# Nanobody Side Chains at a MarR Family Interface

The target is a MarR family winged helix-turn-helix transcriptional regulator.

Target sequence: MDVPREDPASTADTTPPLTRRVGYVLKQALGLMRARMDEDLRPHGLTVPQYACLELLHGPADESPLELTNAELARGAFVSAQSMNQVVKTLHDRGLVERPAESVSGRRQPVRLTAAGRAAVTAAQGEVRAIEKRMLAPLTAAEGEATVAALTAMVAALHERPD

Starting nanobody, numbered sequentially along the chain: QVQLVESGGGLVQAGGTLKLSCAASGSLSGIISMAWYRQAPGKQRELVASISDGGFTIYADSVKGRFTISKDNAENTLYLRMNSLKPEDTAVYYCKALRLPRFELYDYWGQGTQVTVSS

Modelled complex:
């Protein structure tokens, strides 16, 4: 193919079709993952944000406290503060999370799991881990690791490039 | 939380080579990338190179082919090997770590090391 380079803009359009763009494929993968989580969490009586809240509180106890504020939970679950306020209220009413009986003046009011909350997240974790396993099933272990690394690099690139 | 200490800066002749090091310590879990930035007098701080925890690298156009970023995970040390140095590379070079321990991104910066390239 003979393509003269008279105008740099005429050669800059290498944008792939929509269904081949990484941003679009990420949206598709996330959408399917969330739909499966909704389905598989329903028998456990949990919505996706409710499960996310419990899992954030359950978390690895290596370097992080298991007590989080509503604001921290909202950020970790990628939902609005208003949505997380409702999630926490519902989980509290169900006895799955608790707040300190009394707060010190000027202190944040963190949320933590009850024993029932720990049992609920533990019972549901298998469903969510199975979805992760299914998403990775067509990949070798090396390909799966490379996928996580690439996505992590994209997170860093979007963060580090703005002035 | 994360402490970064740069070393290896100094005065070098144009065309020369220099290797910068950045030793990281503290709460290192959740670091997803490390980077070198530089700031020349009167200029804004700019990205020189970054490396993700999976080994993907980004270089500024002005340093591609001359600079190499690398990381020793066992020693928690970031390197920048700078070849074919030019007076335009004169700047304070900063190490940066990007950490995502749970759900928020945190930037940690070193104090910087001066690199001066004489013509």
């Amino acid at each position: 193919m003979d393509v003269p380079r008279e105008d740099p803009a005429s050669t800059a359009d290498t944008t792939p079709p929509l269904t081949r763009r990484v941003g679009y494929v990420l949206k598709q993968a996330l959408g399917l993952m969330r739909a499966r989580m909704d389905e598989d969490l329903r028998p456990h009586g949990l919505t996706v944000p409710q499960y996310a809240c419990l899992e954030l509180l359950h978390g690895p106890a290596d370097e992080s406290p298991l007590e989080l504020t509503n604001a921290e939970l909202a950020r970790g679950a990628f939902v609005s503060a208003q949505s997380m306020n409702q999630v926490v209220k519902t989980l509290h009413d169900r006895g799955l999370v608790e707040r300190p009986a009394e707060s010190v003046s000027g202190r944040r009011q963190p949320v933590r799991l009850t024993a029932a909350g720990r049992a609920a997240v533990t019972a549901a974790q298998g469903e969510v881990r199975a979805i992760e396993k299914r998403m990775l099933a067509p990949l070798t272990a090396a390909e799966g690791e490379a996928t996580v690394a690439a996505l992590t690099a994209m997170v860093a690139a979007l963060h580090e490039r703005p002035d | 939380q994360v402490q970064l200490v740069e070393s290896g800066g100094g005065l070098v002749q144009a065309g020369g080579t220099l290797k910068l090091s950045c030793a990281a310590s503290g709460s290192l879990s959740g670091i997803i990338s490390m980077a070198w930035y530089r700031q020349a007098p009167g200029k804004q701080r700019e990205l020189v190179a970054s490396i993700s925890d999976g080994g993907f690298t980004i270089y500024a156009d002005s340093v591609k082919g001359r600079f190499t970023i690398s990381k020793d995970n066992a020693e928690n040390t970031l390197y920048l090997r700078m070849n074919s140095l030019k007076p335009e590379d004169t700047a304070v070079y900063y190490c940066k770590a990007l950490r995502l321990p749970r759900f928020e991104l945190y930037d940690y910066w070193g104090q910087g090391t001066q690199v001066t390239v004489s013509s």

All structures and binding changes here are computed predictions, not measurements.

## The CDR2 and CDR3 loops

Round 1 makes the substitution F56L in the binder's CDR2, where F56 lies against A149, A150 and A153 of a target helix. F56L is worth a look because it leaves predicted binding about the same. Leucine covers the same alanines, which suggests that this patch does not require an aromatic ring. F56 stays.

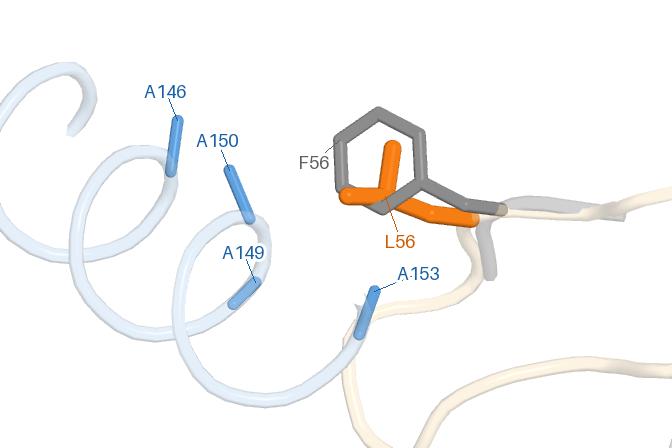
F56L is shown near target A149, A150 and A153, with the old side chain gray, the new one orange and target residues blue. Throughout, dashed lines are the polar contacts of just the one model drawn; the text follows the consensus of the predictions, so the two can differ.

Round 2 tries D107L in CDR3, where the aspartate rests against target H159 and hydrogen-bonds to it. Predicted binding is on par with the best design so far. Leucine only grazes the target, and the binder shifts, losing its contacts with target A153 while binder R102 gains a hydrogen bond to the backbone of target E67. Such losses and gains may cancel. D107 is retained.

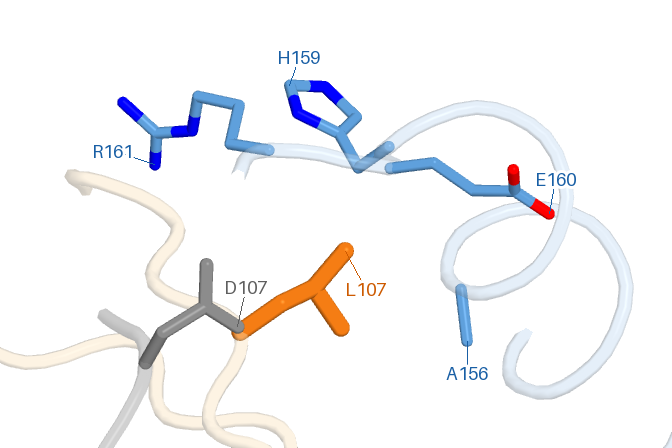
D107L is shown with target A156, H159, E160 and R161.

Round 3 introduces R102G, removing a CDR3 side chain that just brushes target L68. This substitution has a neutral influence on modelled binding. Glycine makes no lasting contact, so the arginine side chain probably contributes little at this stage. The starting design remains the best so far.

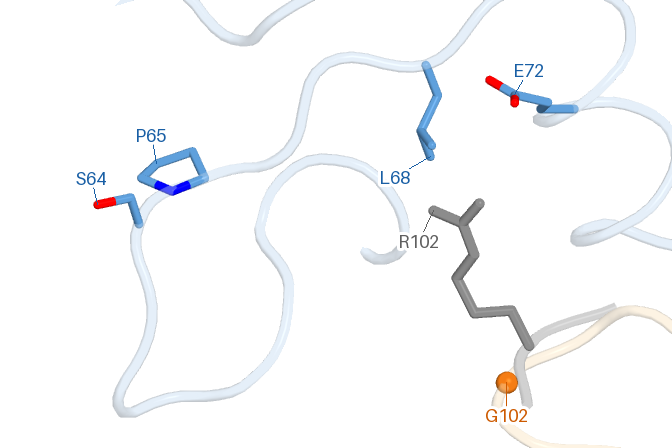
R102G is shown with target S64, P65, L68 and E72.

Round 4 makes L105F at a CDR3 leucine that leans on target H159. The substitution merits attention because it improves predicted binding. Phenylalanine keeps that contact and also reaches target V155, probably burying more nonpolar surface with its broad ring. L105F is carried forward.

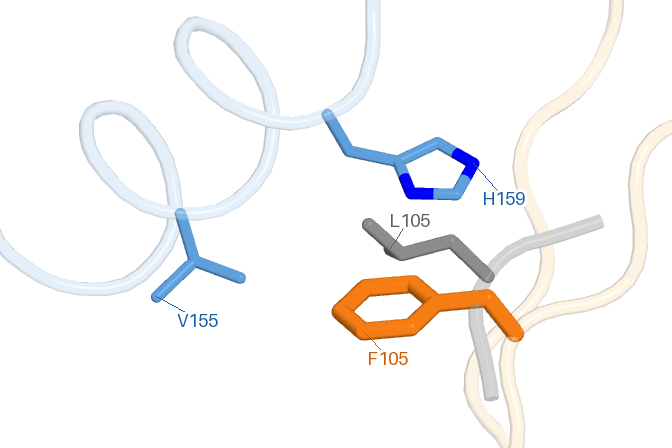
L105F is shown with target V155 and H159.

## Small side chains in CDR1 and CDR2

Round 5 tests A35L in CDR1, where the alanine scarcely reaches target E160. The variant is predicted to bind more loosely than the best design so far. Leucine presses against E160, which loses its hydrogen bond to binder S33 and lies close to the like charge of binder D107. The added bulk seems to put the glutamate in poorer surroundings, and A35 stays.

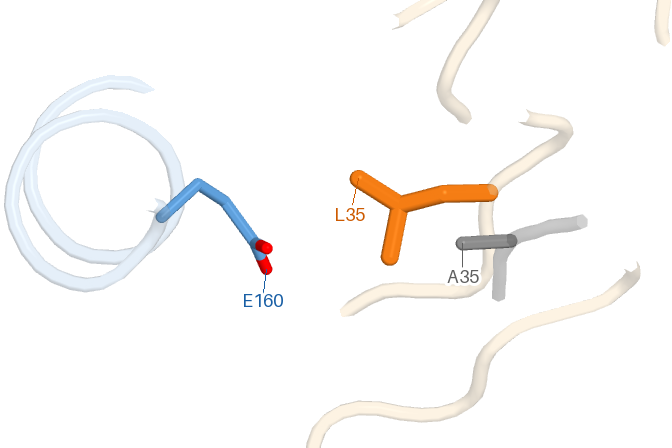
A35L is shown with target E160.

Round 6 makes S52T in CDR2, where the serine sits against target A153. In the model, this substitution disfavors binding. Threonine contacts target A149 instead, and binder L98 loses touch with target E160. There may be too little room beside the helix for an extra methyl group. S52 is kept.

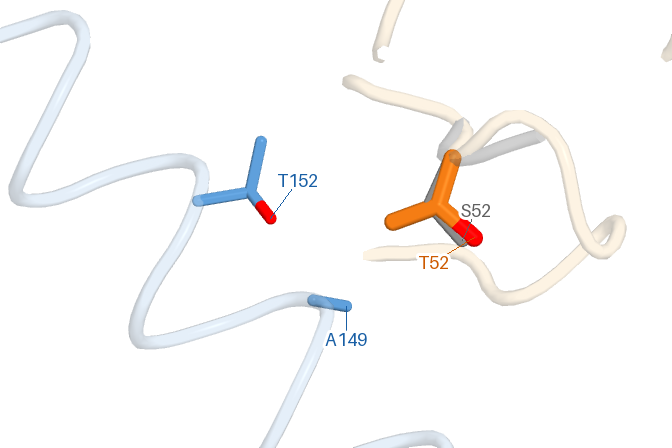
S52T is shown near target A149 and T152, with the old binder laid onto the new pose.

## The middle of CDR3

Round 7 tries F103I at a binder residue that touches target L56, E72 and G76. F103I is instructive because it strengthens predicted binding. Isoleucine keeps target L56 and G76 and trades E72 for L68 and R75. Its compact, branched shape probably fits better among the leucines and the nonpolar stem of the arginine. F103I joins L105F in the best design so far.

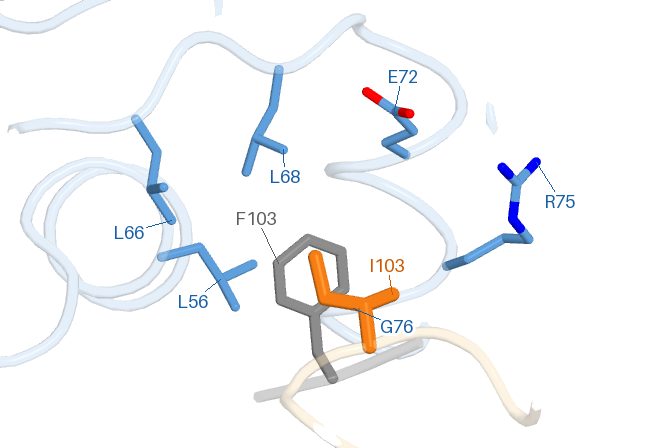
F103I is shown with target L56, L68, E72, R75 and G76.

Round 8 makes F105L, restoring the binder's original leucine where the ring meets target V155 and H159. Binding is predicted to be far looser than in the best design so far. Leucine still touches both residues, but elsewhere binder I32, F56 and K96 lose contact with target A156, A149 and E160, respectively. The ring may therefore help seat the wider interface, and F105 stays.

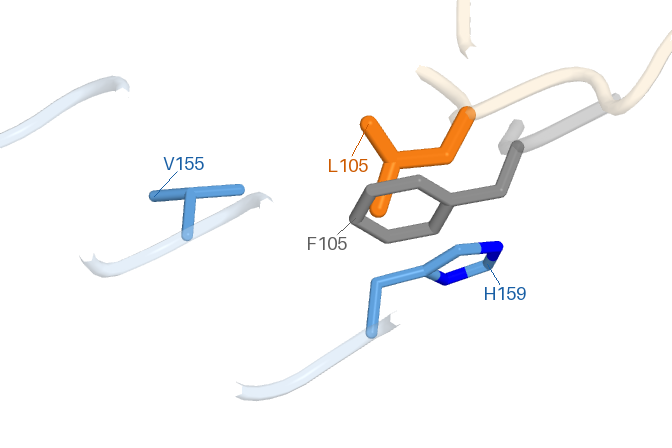
F105L is shown with target V155 and H159.

Round 9 introduces E104I, replacing a binder glutamate that lies along target R75 and forms a salt bridge with it. This substitution works against computed binding. Isoleucine settles on target E72, and binder I103 also loses its hold on R75. The charge pair probably both attracts the arginine and positions it for its neighbor. E104 is retained.

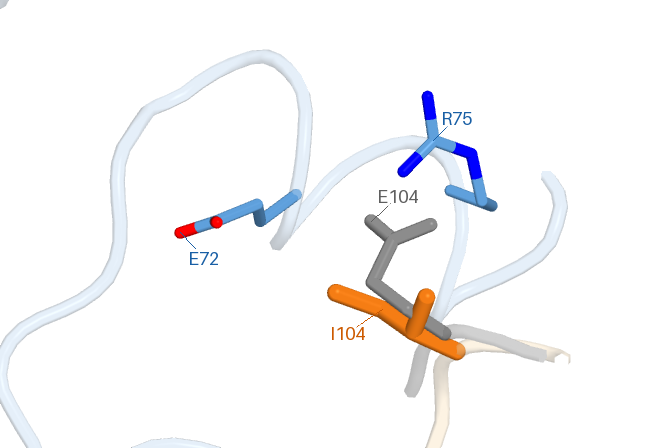
E104I is shown with target E72 and R75.

## Contacts along the target's helices

Round 10 tests I32L in CDR1, where isoleucine spans target T152 and A156. I32L deserves a look because it impairs predicted binding without changing side-chain size. Leucine keeps T152 but misses A156, suggesting that the position of the branch matters for bridging successive helical turns. I32 stays.

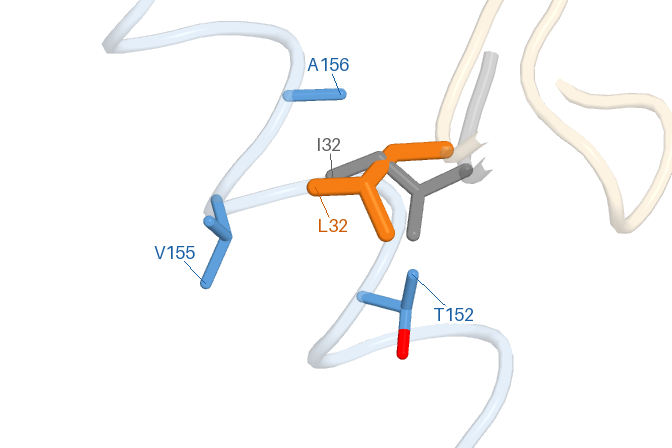
I32L is shown with target T152, V155 and A156.

Round 11 makes F56Y, adding a hydroxyl to the binder ring that covers target A149, A150 and A153. Expected binding is about level with the best design so far. Tyrosine touches the same residues, as leucine does in round 1, so this patch appears to accept several sizeable side chains. F56 is kept.

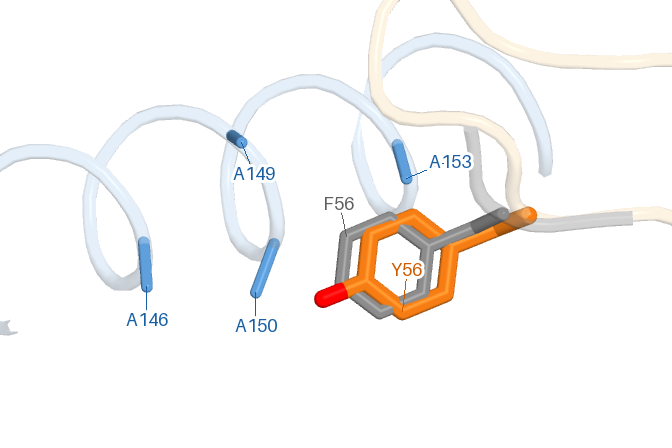
F56Y is shown with target A146, A149, A150 and A153.

Round 12 tries I103H, where the binder's isoleucine nestles among target L56, L68, R75 and G76. This substitution strongly disfavors modelled binding. Histidine retains only G76, and binder R102 parts from target L66. A polar ring is probably a poor partner for these leucines, and the substitution is dropped.

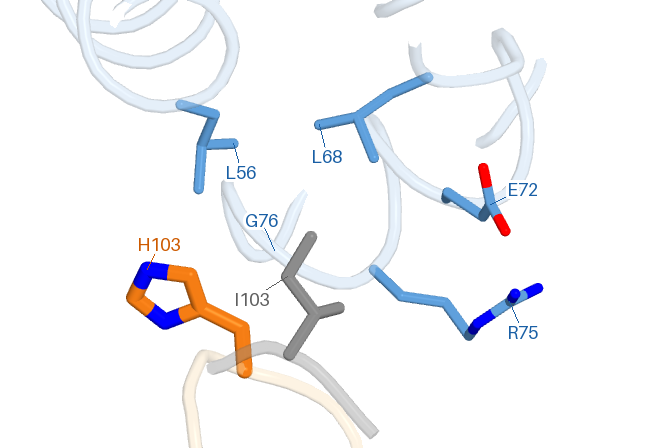
I103H is shown with target L56, L68, E72, R75 and G76.

Round 13 makes I103L, again replacing the isoleucine that contacts target L56, L68, R75 and G76. I103L is worth studying because it greatly weakens predicted binding. Leucine touches only target E72 and G76. Since the two side chains are isomers, hydrophobicity alone seems insufficient, and branching next to the backbone may be what directs isoleucine toward the target's leucines. I103 stays.

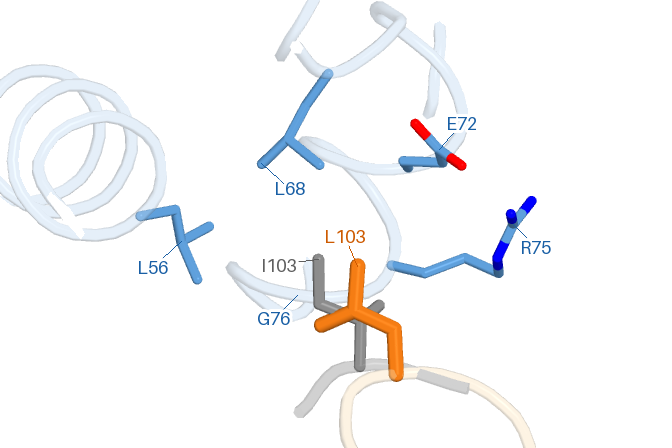
I103L is shown with target L56, L68, E72, R75 and G76.

## The target's C-terminal helix and tail

Round 14 introduces L98I in CDR3, where leucine rests on target A156 and H159. The variant is predicted to bind more tightly than the best design so far. Isoleucine keeps H159 and exchanges A156 for E160, while Y37 in the binder's framework comes against target E160, R161 and P162. The altered shape may let the target's tail settle onto the framework. L98I is carried forward with F103I and L105F.

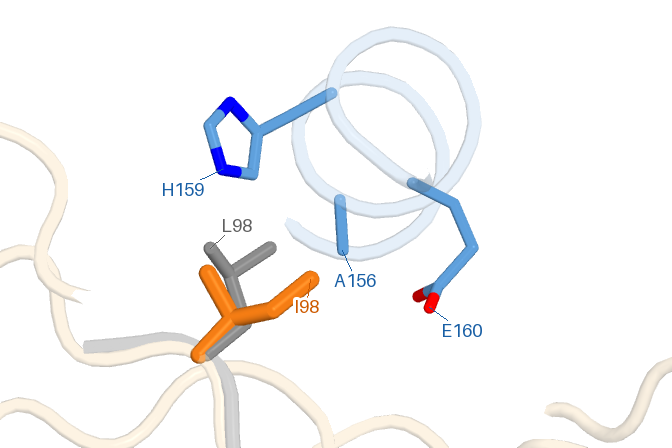
L98I is shown with target A156, H159 and E160.

Round 15 tests F105Y on the binder ring that lies against target V155 and H159. In the model, this substitution heavily disfavors binding. No reliable bound arrangement emerges, so contacts cannot explain the result. One possibility is that the hydroxyl lacks either room or a hydrogen-bond partner. F105 is retained.

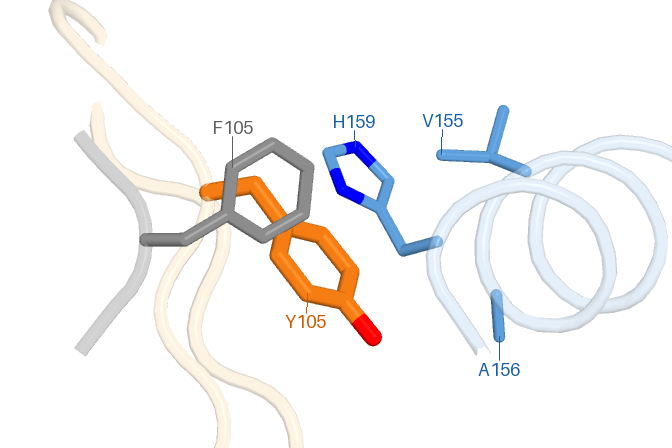
F105Y is shown with target V155, A156 and H159.

Round 16 makes S52R at the CDR2 serine that touches target A153. S52R is notable because it severely impairs predicted binding. The model cannot place this binder with confidence. Crowding against the helix is only an inference, although it would also fit the loss with threonine. S52 stays.

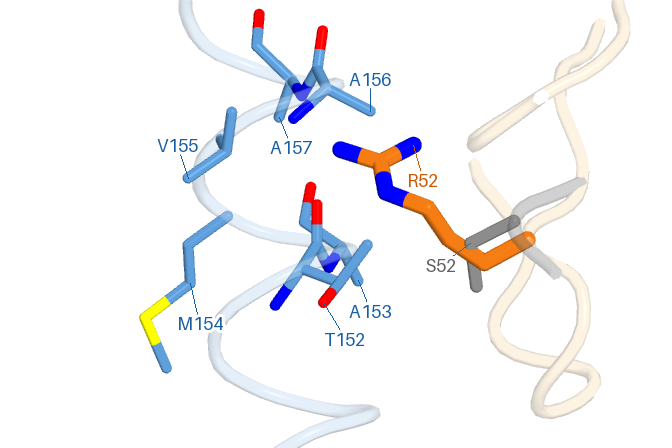
S52R is shown near target T152, A153, A156 and A157, with the variant laid onto the earlier design's pose.

Round 17 tries D107W. The binder's aspartate still contacts and hydrogen-bonds to target H159, and now also forms a salt bridge with target R161. Predicted binding is far looser than in the best design so far. The bound geometry is too uncertain to give new contacts. Because leucine is tolerated here in the starting design, tryptophan's bulk, the loss of the newer salt bridge, or both may be responsible. D107 is kept.

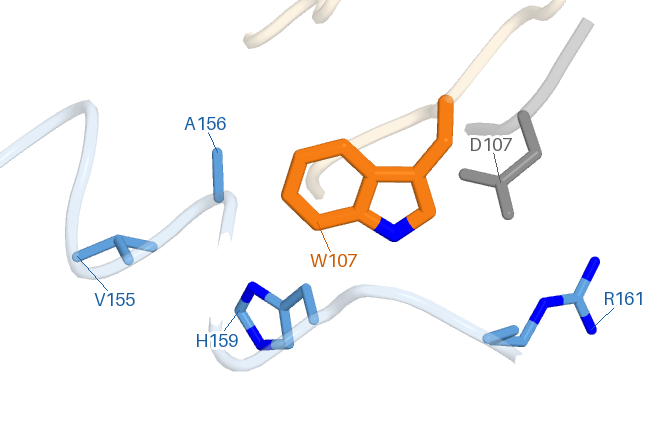
D107W is shown with target V155, A156, H159 and R161.

## The whole interface

The best design overall carries L98I, F103I and L105F, all in CDR3. It is predicted to bind far better than the starting nanobody, and its interface is modelled with confidence.

Final sequence: QVQLVESGGGLVQAGGTLKLSCAASGSLSGIISMAWYRQAPGKQRELVASISDGGFTIYADSVKGRFTISKDNAENTLYLRMNSLKPEDTAVYYCKAIRLPRIEFYDYWGQGTQVTVSS

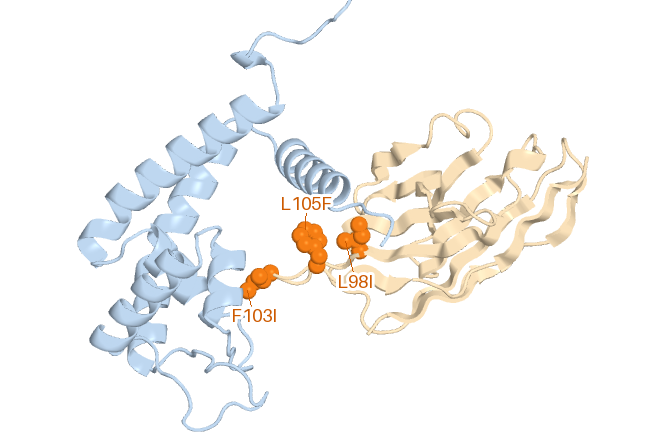
The final complex is shown with the target pale blue, the binder pale orange and the side chains changed by L98I, F103I and L105F as orange spheres.

The predictions favor a CDR3 with precisely shaped nonpolar side chains: isoleucine at 103 against target L56, L68, R75 and G76, phenylalanine at 105 against target V155 and H159, and isoleucine at 98 against target H159 and E160. Complementary charges surround them. Binder E104 pairs with target R75, binder D107 with target R161, and binder K96 with target E160. Framework residues Y37, R45 and W109 support the target's tail, although neither they nor K96 are tested by substitution.

Along the target helix from A149 to A156, the predictions favor isoleucine at binder position 32 and a small serine at 52, while 56 accepts phenylalanine, tyrosine or leucine. They argue against added bulk at binder positions 35 and 52, tryptophan at 107, polar rings at 103 and 105, and loss of the charge at 104. Even leucine is disfavored at 32, 98, 103 and 105, where this target appears to reward a particular shape as well as a nonpolar surface.